User: The site I'm studying on phosphoglycolate phosphatase from Hydrogenothermaceae mixes leucines, prolines and aromatic rings with charged and polar groups. How does a binder cover the greasy parts without leaving the polar ones short of partners? My starting point is a helical minibinder of 77 residues.

Target: MRHLELYIFDLDGTLLDSGKDIALAANYAFEKLNLKTFSEEEIISKVGYGAKKLIEDLIPEYPQEIKDKALEYFKEFYYSNPVIYSKLYDGAEETLKKLKELSKKVAVVTNKYEALSTEILKKLNVIDYIDLVVGADTTSEKKPHPLPVFYTLEKLKSDKDKSIIIGDSETDVLTGKNAGIKTALVLQGYGNKDLALSLNPDYVLDSLKFI

Starting binder: MLSESAKKVKEALEKYKKIMKENPGLTKEELLEIREAFAKVNHEAYDESRKNGESLSEIFKAVKEFIDFFLEVMKKK

This is the structural model for those sequences.
Amino acid sequence: MRHLELYIFDLDGTLLDSGKDIALAANYAFEKLNLKTFSEEEIISKVGYGAKKLIEDLIPEYPQEIKDKALEYFKEFYYSNPVIYSKLYDGAEETLKKLKELSKKVAVVTNKYEALSTEILKKLNVIDYIDLVVGADTTSEKKPHPLPVFYTLEKLKSDKDKSIIIGDSETDVLTGKNAGIKTALVLQGYGNKDLALSLNPDYVLDSLKFI
Amino acid sequence: MLSESAKKVKEALEKYKKIMKENPGLTKEELLEIREAFAKVNHEAYDESRKNGESLSEIFKAVKEFIDFFLEVMKKK
């Protein structure tokens, strides 16, 4: 890893322990619509492909109109309450600070919306370590499509051969493989580790401290 | 009219989807080889279209379709 110049981090489950806030926002939306709520564990198991997919996977039996309304309430709550329980994973701030001190480029590429992601990183006092935030709405495609990575490479003038994507789920490993950059799986967070490992990440790390 | 690069990616999509559909006994290793083969075509097409100033939209649509199908198949393994 010493020769790498660009470090691309996932947010939820990688830098950010956000499961409680995601679950709170989802259940707020369901309560507003007089729908069944879900346990935190059930909701977290479906995180990784963005809020729209999360809602659709939790209430697949309802009409699209209801799913769309739930997504609207989810966004309303979460944008108003971006950090209630969320915190950085152990080693996240230390690692971001170290990369900054080494003059490495740091990006966040997430399936969370860009504005929400940026606000959370500001509230947690780590935005200054991050050169670029790419959210689910920043480009026309989101992870595991490679476009968010191609966009990042262009904006930060970085070479594929000197770049790595780091995340907790199969989404990140597949994104890196689809973009032709190195991949690291962190054994924390919410992702399906069996599937993620089966995609043959280049590195497997117990925590962000080992970056 | 599709660029030559977009045609290549769409042809690769149809080829590899057909192989995965018609061969449910493919191992995880064989599926990963298929993904790698498609990714190579996609990488080359992306680079060429960017160099030539061509639209990327049809390439991206084909890539998204491949990814969605590949993940569906891999999750069943």
């Amino acid at each position: 890893m010493r020769h790498l110049e660009l470090y691309i981090f996932d947010l939820d489950g990688t830098l950010l322990d956000s499961g409680k806030d995601i679950a709170l926002a989802a259940n707020y939306a369901f309560e507003k619509l007089n729908l069944k709520t879900f346990s935190e564990e059930e909701i977290i198991s479906k995180v990784g492909y963005g809020a729209k997919k999360l809602i659709e996977d939790l209430i697949p039996e309802y009409p699209q109109e209801i799913k769309d309304k739930a997504l609207e309430y989810f966004k309303e709550f979460y944008y108003s309450n971006p950090v209630i329980y969320s915190k950085l994973y152990d080693g996240a701030e230390e690692t971001l600070k170290k990369l900054k001190e080494l003059s490495k480029k740091v990006a966040v590429v997430t399936n969370k919306y860009e504005a929400l992601s940026t606000e959370i990183l500001k509230k947690l006092n780590v935005i200054d370590y991050i050169d670029l935030v790419v959210g689910a709405d920043t480009t026309s495609e989101k992870k595991p499509h490679p476009l968010p990575v191609f966009y990042t490479l262009e904006k930060l003038k970085s070479d594929k051969d000197k770049s790595i994507i780091i995340g907790d789920s199969e989404t990140d490993v597949l994104t890196g493989k689809n973009a032709g950059i190195k991949t690291a799986l962190v054994l924390q967070g919410y992702g399906n580790k069996d599937l993620a490992l089966s995609l043959n990440p280049d590195y497997v790390l117990d925590s962000l401290k080992f970056i | 009219m599709l660029s030559e690069s977009a045609k290549k990616v769409k042809e690769a999509l149809e080829k590899y989807k057909k192989i995965m559909k018609e061969n449910p006994g493919l191992t995880k290793e064989e599926l990963l080889e298929i993904r790698e083969a498609f990714a190579k075509v996609n990488h080359e097409a992306y680079d060429e279209s960017r160099k030539n100033g061509e639209s990327l939209s049809e390439i991206f649509k084909a890539v998204k379709e491949f990814i969605d199908f590949f993940l569906e198949v891999m999750k069943k393994k």

Reply: We can compare each candidate with the baseline, the best design so far, from which it is made. All structures and binding outcomes here are computational estimates, and none has been measured.

User: Binder Asn42, in helix 2, grazes target Pro146 and Asn178, while Arg50 forms a salt bridge with target Glu154. Can I order p.Asn42Gln + p.Arg50Lys without worrying about losing binding?

Reply: Yes, predicted binding improves greatly, and this becomes the baseline. Gln42 hydrogen-bonds to the backbone of target Asn178, and Lys50 keeps the salt bridge. Binder Arg35 and His43 gain hydrogen bonds to target Asn178 and Lys160, respectively. Glutamine's extra reach may help, though neither mutation is tested alone.

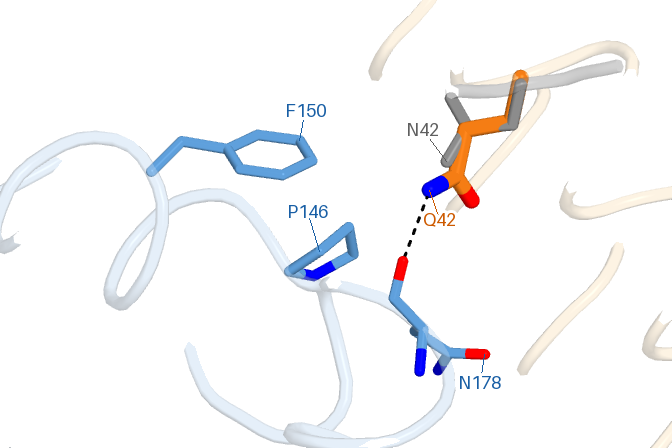
The p.Asn42Gln site, with the old side chain gray, the new one orange, and target Pro146, Phe150 and Asn178 blue. Here and below, any dashes link polar atoms that lie close in one sampled model; only those that persist from model to model count as bonds in the text.

User: Binder Arg35 rests against target Lys177 and hydrogen-bonds to Asn178. Leu71, in helix 3, contacts target Tyr49 and Leu174. What does p.Arg35Lys + p.Leu71Asn do to affinity?

Reply: It sharply reduces predicted affinity, leaving no reliable bound arrangement. A polar amide may suit leucine's greasy surroundings poorly, but the lysine could also contribute.

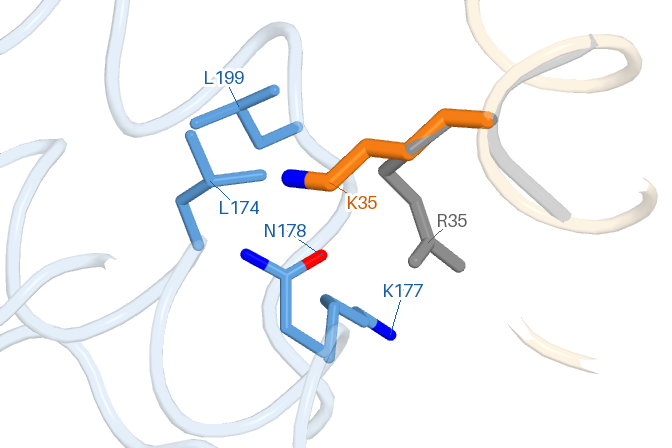
The p.Arg35Lys mutation overlaid on the earlier pose, near target Leu174, Lys177 and Asn178.

User: Binder Lys50 pairs with target Glu154. Phe60, in helix 3, lies against target His145 and Leu147, its backbone hydrogen-bonding to His145. Would you expect p.Lys50His + p.Phe60Arg to destabilise the complex?

Reply: Yes, severe destabilisation is predicted, and the binder cannot be placed with confidence. Histidine is shorter than lysine and mostly neutral, while arginine brings charge to a nonpolar contact, so either could be responsible.

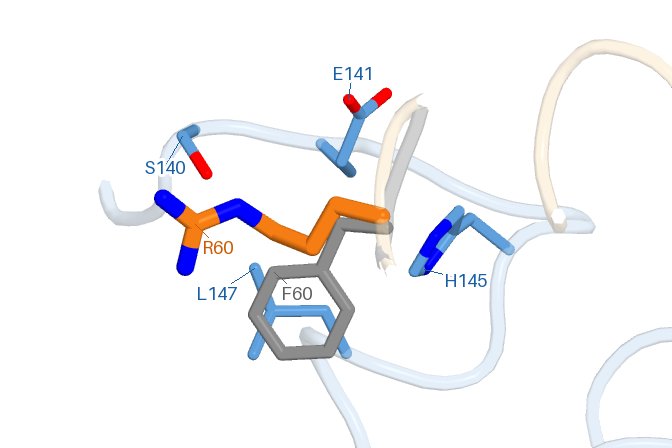
The p.Phe60Arg mutation overlaid on the earlier pose, near target His145 and Leu147.

User: Can I safely order p.Phe60Gln alone, replacing just that ring against target His145 and Leu147?

Reply: No, predicted binding drops steeply, with no dependable model of the complex. This isolates binder position 60 and suggests that it needs a hydrophobic side chain.

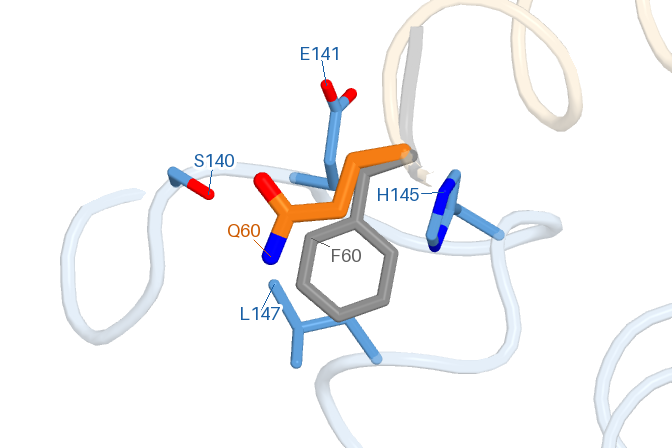
The p.Phe60Gln mutation overlaid on the earlier pose, beside target His145 and Leu147.

User: In helix 3, binder Lys64 brushes target Glu141 and His145, while Ile67 nestles against target Pro144, His145 and Asn178. What does p.Lys64Asn + p.Ile67Lys do to affinity?

Reply: It greatly lowers computed affinity, and no convincing pose emerges. Burying a charge where isoleucine sits is a plausible cause, although the mutations are not separated.

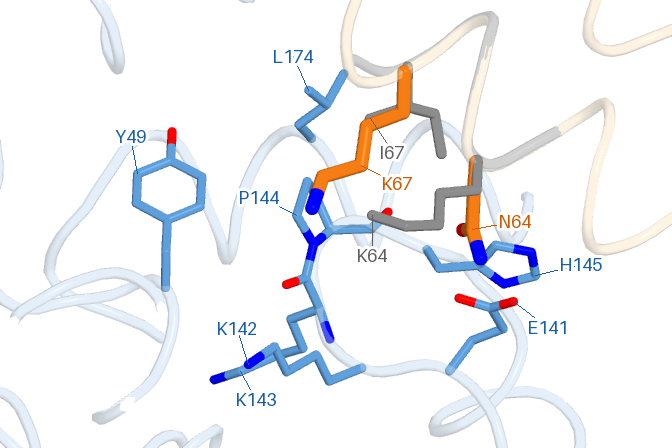
The p.Lys64Asn + p.Ile67Lys pair overlaid on the earlier pose, near target Glu141, Pro144 and His145.

User: Binder Leu32, in helix 2, touches target Leu199, and Leu71 meets target Tyr49 and Leu174. Would p.Leu32Phe + p.Leu71Tyr destabilise the complex?

Reply: Yes, the modelled complex is much less stable, and its geometry is uncertain. The rigid rings may not fit spaces that accommodate leucine.

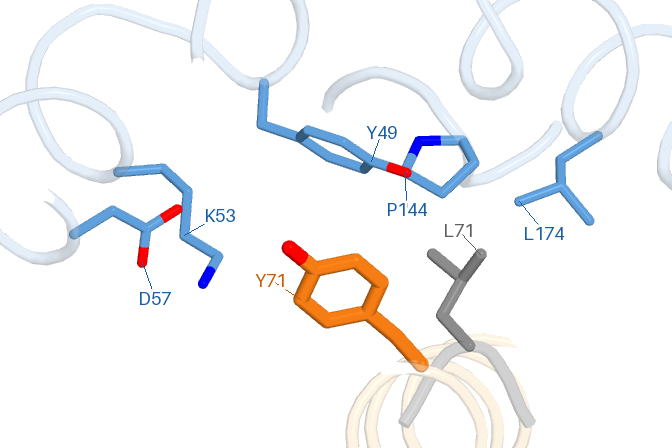
The p.Leu71Tyr site with target Tyr49, Pro144 and Leu174.

User: Can I order p.Leu32Ile + p.Leu71Ser, at those same leucine contacts, without losing binding?

Reply: No, binding is expected to fall sharply, and there is no trustworthy pose. Serine gives up nonpolar surface, and isoleucine branches differently. Every candidate so far that replaces binder Leu71 fares badly, hinting that its shape matters, but each carries another mutation.

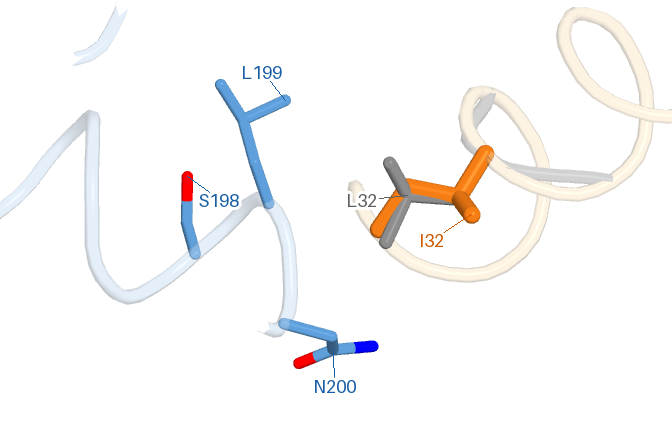
The p.Leu32Ile mutation overlaid on the earlier pose, near target Ser198, Leu199 and Asn200.

User: Binder His43, in helix 2, contacts target Phe150 and Ala179 and hydrogen-bonds to Lys160 and the Asn178 backbone. What does p.His43Asn do to affinity?

Reply: It leaves predicted affinity about the same, so the baseline stays. Asn43 only skims target Phe150, Lys160 and Asn178, and binder Arg35 loses its hydrogen bond to Asn178. Histidine's contacts apparently add little overall, perhaps because water serves those polar groups equally well.

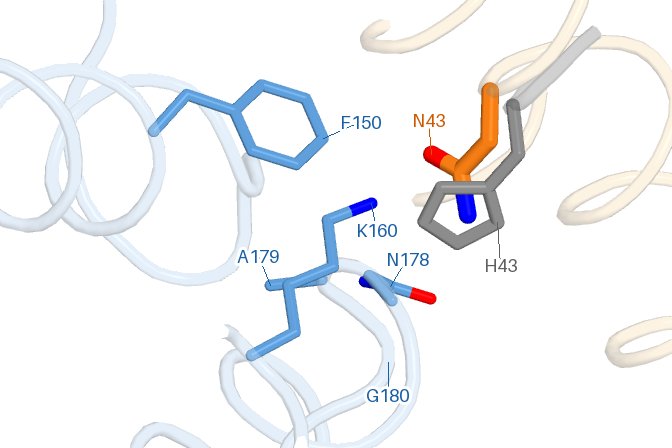
The p.His43Asn site with target Phe150, Lys160 and Asn178.

User: Binder His43 therefore keeps those contacts, while Lys76, in helix 3, has no persistent target partner. Would you expect p.His43Asn + p.Lys76Ala to destabilise the complex?

Reply: No, the complex is predicted to be stabilised, and both mutations enter the baseline. Asn43 again makes only glancing contact, and Ala76 has no steady partner. Since p.His43Asn alone is neutral, the gain seems to come from Ala76 or the combination, but the contacts don't explain it.

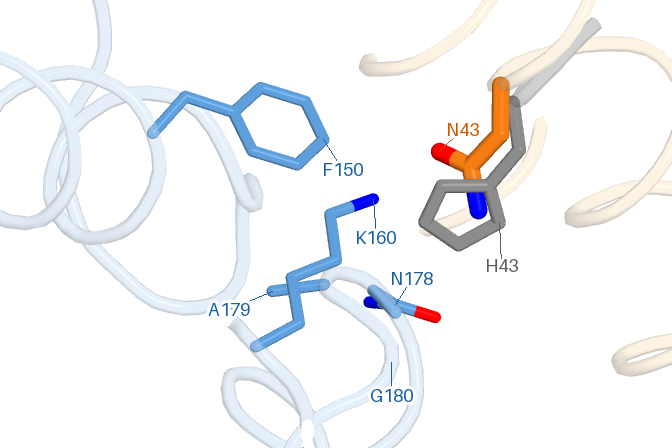
The p.His43Asn site in this pair, with target Phe150, Lys160 and Ala179.

User: Binder Ile67 sits against target Pro144, His145 and Asn178, and Met74, further along helix 3, against target Leu195. Can I order p.Ile67Tyr + p.Met74His without losing binding?

Reply: No, predicted binding is far weaker. Tyr67 touches target Pro146 and Asn178, His74 shifts to target Leu199, and binder Phe70 loses its contact with that leucine. The new rings may together disturb how helix 3 sits.

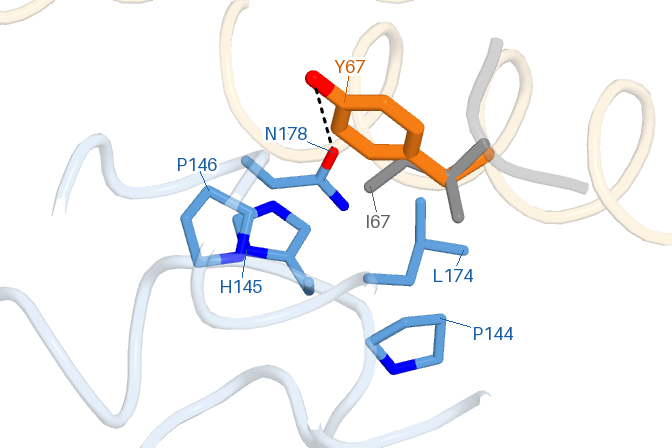
The p.Ile67Tyr site with target Pro144, His145, Pro146 and Asn178.

User: Binder Lys28, in helix 2, leans on target Ser198, and Phe60 covers target His145 and Leu147. What does p.Lys28Met + p.Phe60Leu do to affinity?

Reply: Computed affinity hardly changes, so neither mutation is kept. Leu60 preserves phenylalanine's contacts, including the backbone hydrogen bond, suggesting that another hydrophobe can serve. Met28 only grazes target Ser198. Elsewhere, gains and losses may cancel: binder Tyr46, Met74 and Lys75 pick up target Leu147, Leu199 and Tyr49, respectively, while binder Arg35 loses its bond to Asn178 and Phe70 leaves Leu199.

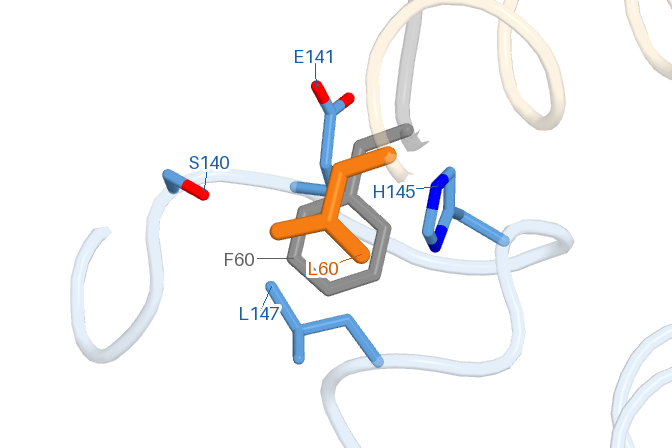
The p.Phe60Leu site with target His145 and Leu147.

User: Binder Lys50 pairs with target Glu154, and Lys64 just reaches target Glu141 and His145. Would p.Lys50Arg + p.Lys64Tyr destabilise the complex?

Reply: Yes, strong destabilisation is predicted, with no reliable placement. Arg50 makes the salt bridge in the starting design, so suspicion falls on the bulky Tyr64, though it is not tested alone.

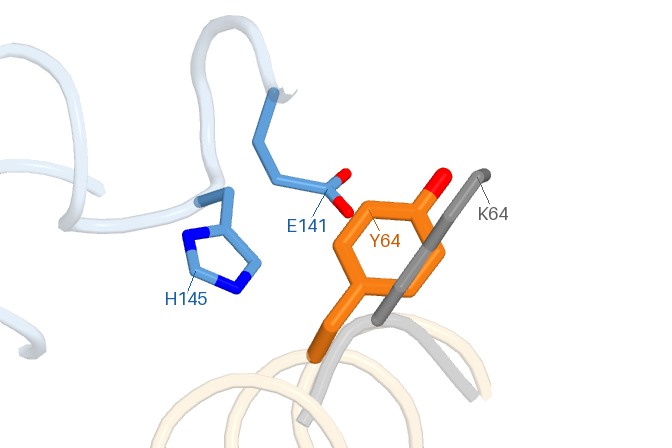
The p.Lys64Tyr site with target Glu141 and His145.

User: Binder Lys28 contacts target Ser198, and Phe70, in helix 3, spans target Leu174 and Leu199. Can I safely order p.Lys28Asp + p.Phe70Tyr?

Reply: No, expect a large loss of binding. Both new residues make only faint contact with those partners, and binder Arg35 loses a hydrogen bond to the backbone of target Lys177. A hydroxyl may be unwelcome between leucines, while aspartate shortens position 28 and reverses its charge.

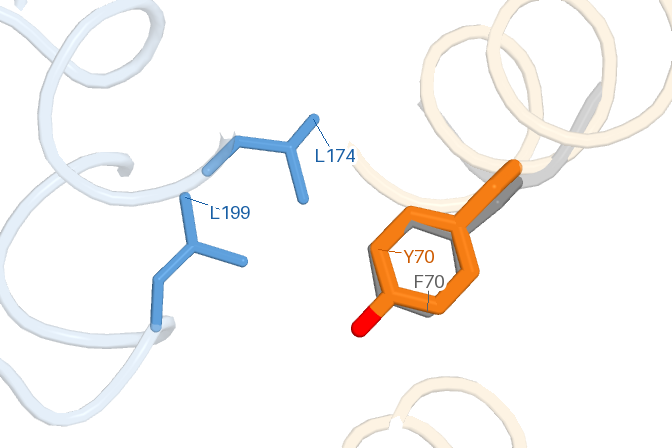
The p.Phe70Tyr site with target Leu174 and Leu199.

User: Binder Asn43 skims target Phe150, Lys160 and Asn178, while Phe60 rests on target His145 and Leu147. What does p.Asn43Val + p.Phe60Gln do to affinity?

Reply: It reduces predicted affinity drastically, leaving the pose unresolved. Gln60 does the same alone in an earlier baseline, so this says little about valine.

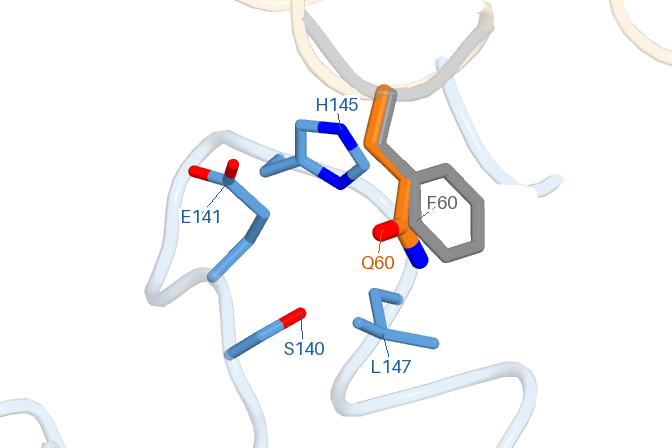
The p.Phe60Gln mutation overlaid on the earlier pose, near target Glu141, His145 and Leu147.

User: Binder Gln42 hydrogen-bonds to the backbone of target Asn178. Would you expect p.Gln42Ser to destabilise the complex?

Reply: Yes, the modelled complex is less stable. Ser42 makes no lasting contact, although binder Asn43 now bonds to that backbone and Arg35 touches target Leu174. Serine, like the original asparagine, is probably too short to do glutamine's job.

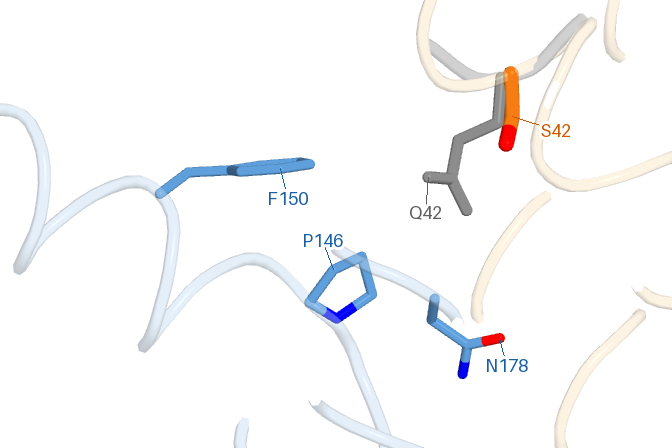
The p.Gln42Ser site with target Pro146, Phe150 and Asn178.

User: Binder Val63 meets target His145 and Pro146, and Ile67, a helical turn away, meets target Pro144, His145 and Asn178. Can I order p.Val63Tyr + p.Ile67Tyr without losing binding?

Reply: No, computed binding falls heavily, with no credible bound arrangement. Two large rings probably crowd the target's proline and histidine stretch, consistent with the earlier candidate containing Tyr67.

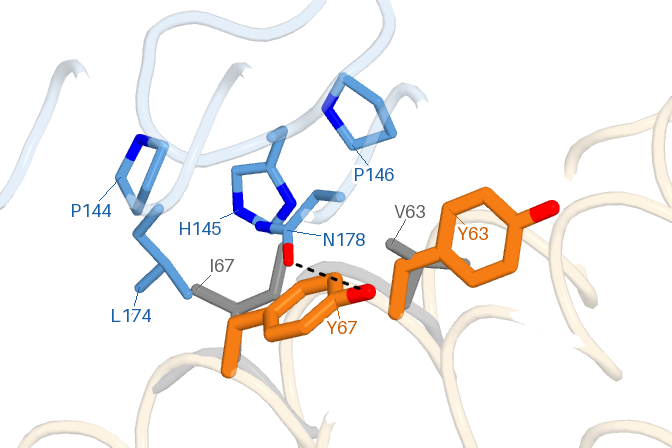
The p.Val63Tyr + p.Ile67Tyr pair with target Pro144, His145 and Pro146.

User: Binder Phe60 still lies on target His145 and Leu147. What does p.Phe60Tyr do to affinity?

Reply: It reduces predicted affinity. Tyr60 retains the packing and the backbone hydrogen bond, so the contacts don't account for the loss. A cost for shielding its hydroxyl from water would fit the tolerance of leucine and the poor results with glutamine and arginine.

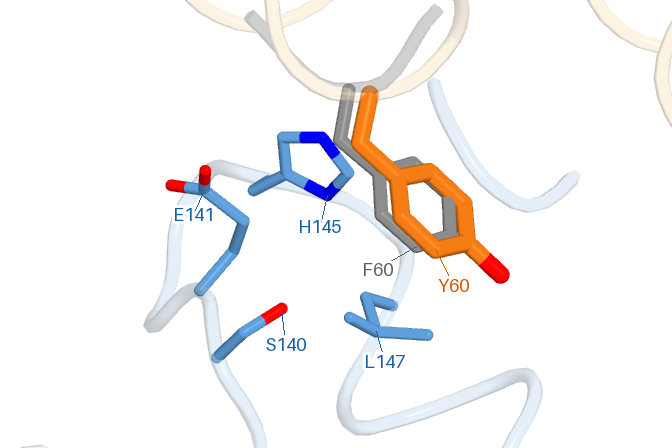
The p.Phe60Tyr site with target Ser140, Glu141, His145 and Leu147.

User: Binder Arg35 lies along target Lys177, hydrogen-bonding to its backbone and to Asn178. Would you expect p.Arg35Gln to destabilise the complex?

Reply: No, stabilisation is predicted, and this becomes the baseline. Gln35 keeps a hydrogen bond to target Asn178 and settles against Leu174. Binder Ala39 now touches Asn178, while Asn43 gains packing against target Phe150 and a hydrogen bond to Lys160. A smaller, neutral residue beside target Lys177 may let helix 2 sit closer.

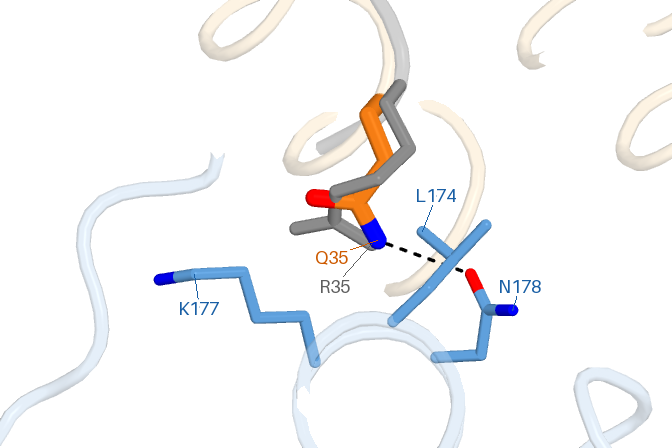
The p.Arg35Gln site with target Leu174, Lys177 and Asn178.

User: Which design comes out best overall?

Reply: The one carrying p.Arg35Gln + p.Asn42Gln + p.His43Asn + p.Arg50Lys + p.Lys76Ala. It is predicted to bind far better than the start, with a confidently modelled interface.

Final binder: MLSESAKKVKEALEKYKKIMKENPGLTKEELLEIQEAFAKVQNEAYDESKKNGESLSEIFKAVKEFIDFFLEVMKAK

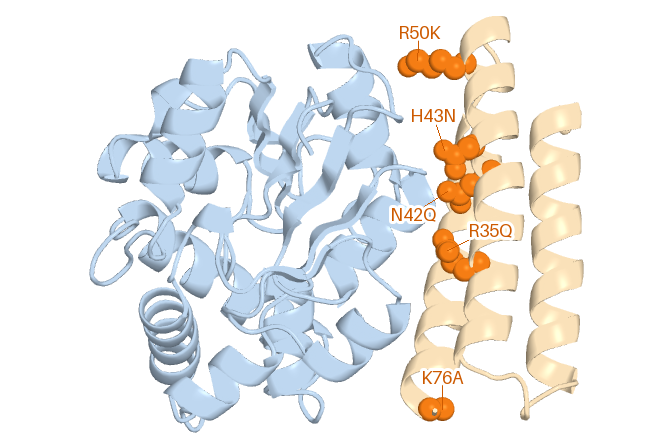
The final complex, with the target pale blue, the binder pale orange and side chains that differ from the start as orange spheres.

User: What does this target want from a binder?

Reply: The predictions favor a largely hydrophobic helix 3 beside a more polar helix 2. Binder position 60 suits phenylalanine, or apparently leucine, against target His145 and Leu147. Compact Val63 and Ile67 cover target Pro144 to Pro146, while binder Leu32, Phe70, Leu71 and Met74 cover target Leu174, Leu195 and Leu199.

On helix 2, they favor glutamines at 35 and 42, neutral and long enough to hydrogen-bond with target Asn178. Binder position 43 accepts histidine or asparagine, Tyr46 rests on target Phe150, and a positive residue at 50 pairs with target Glu154.

They argue most directly against polar side chains at binder position 60 and a short one at 42. Charge at 67, larger rings at 63, 64 or 67, and replacing Leu32, Phe70 or Leu71 also look risky, though that evidence comes only from paired mutations.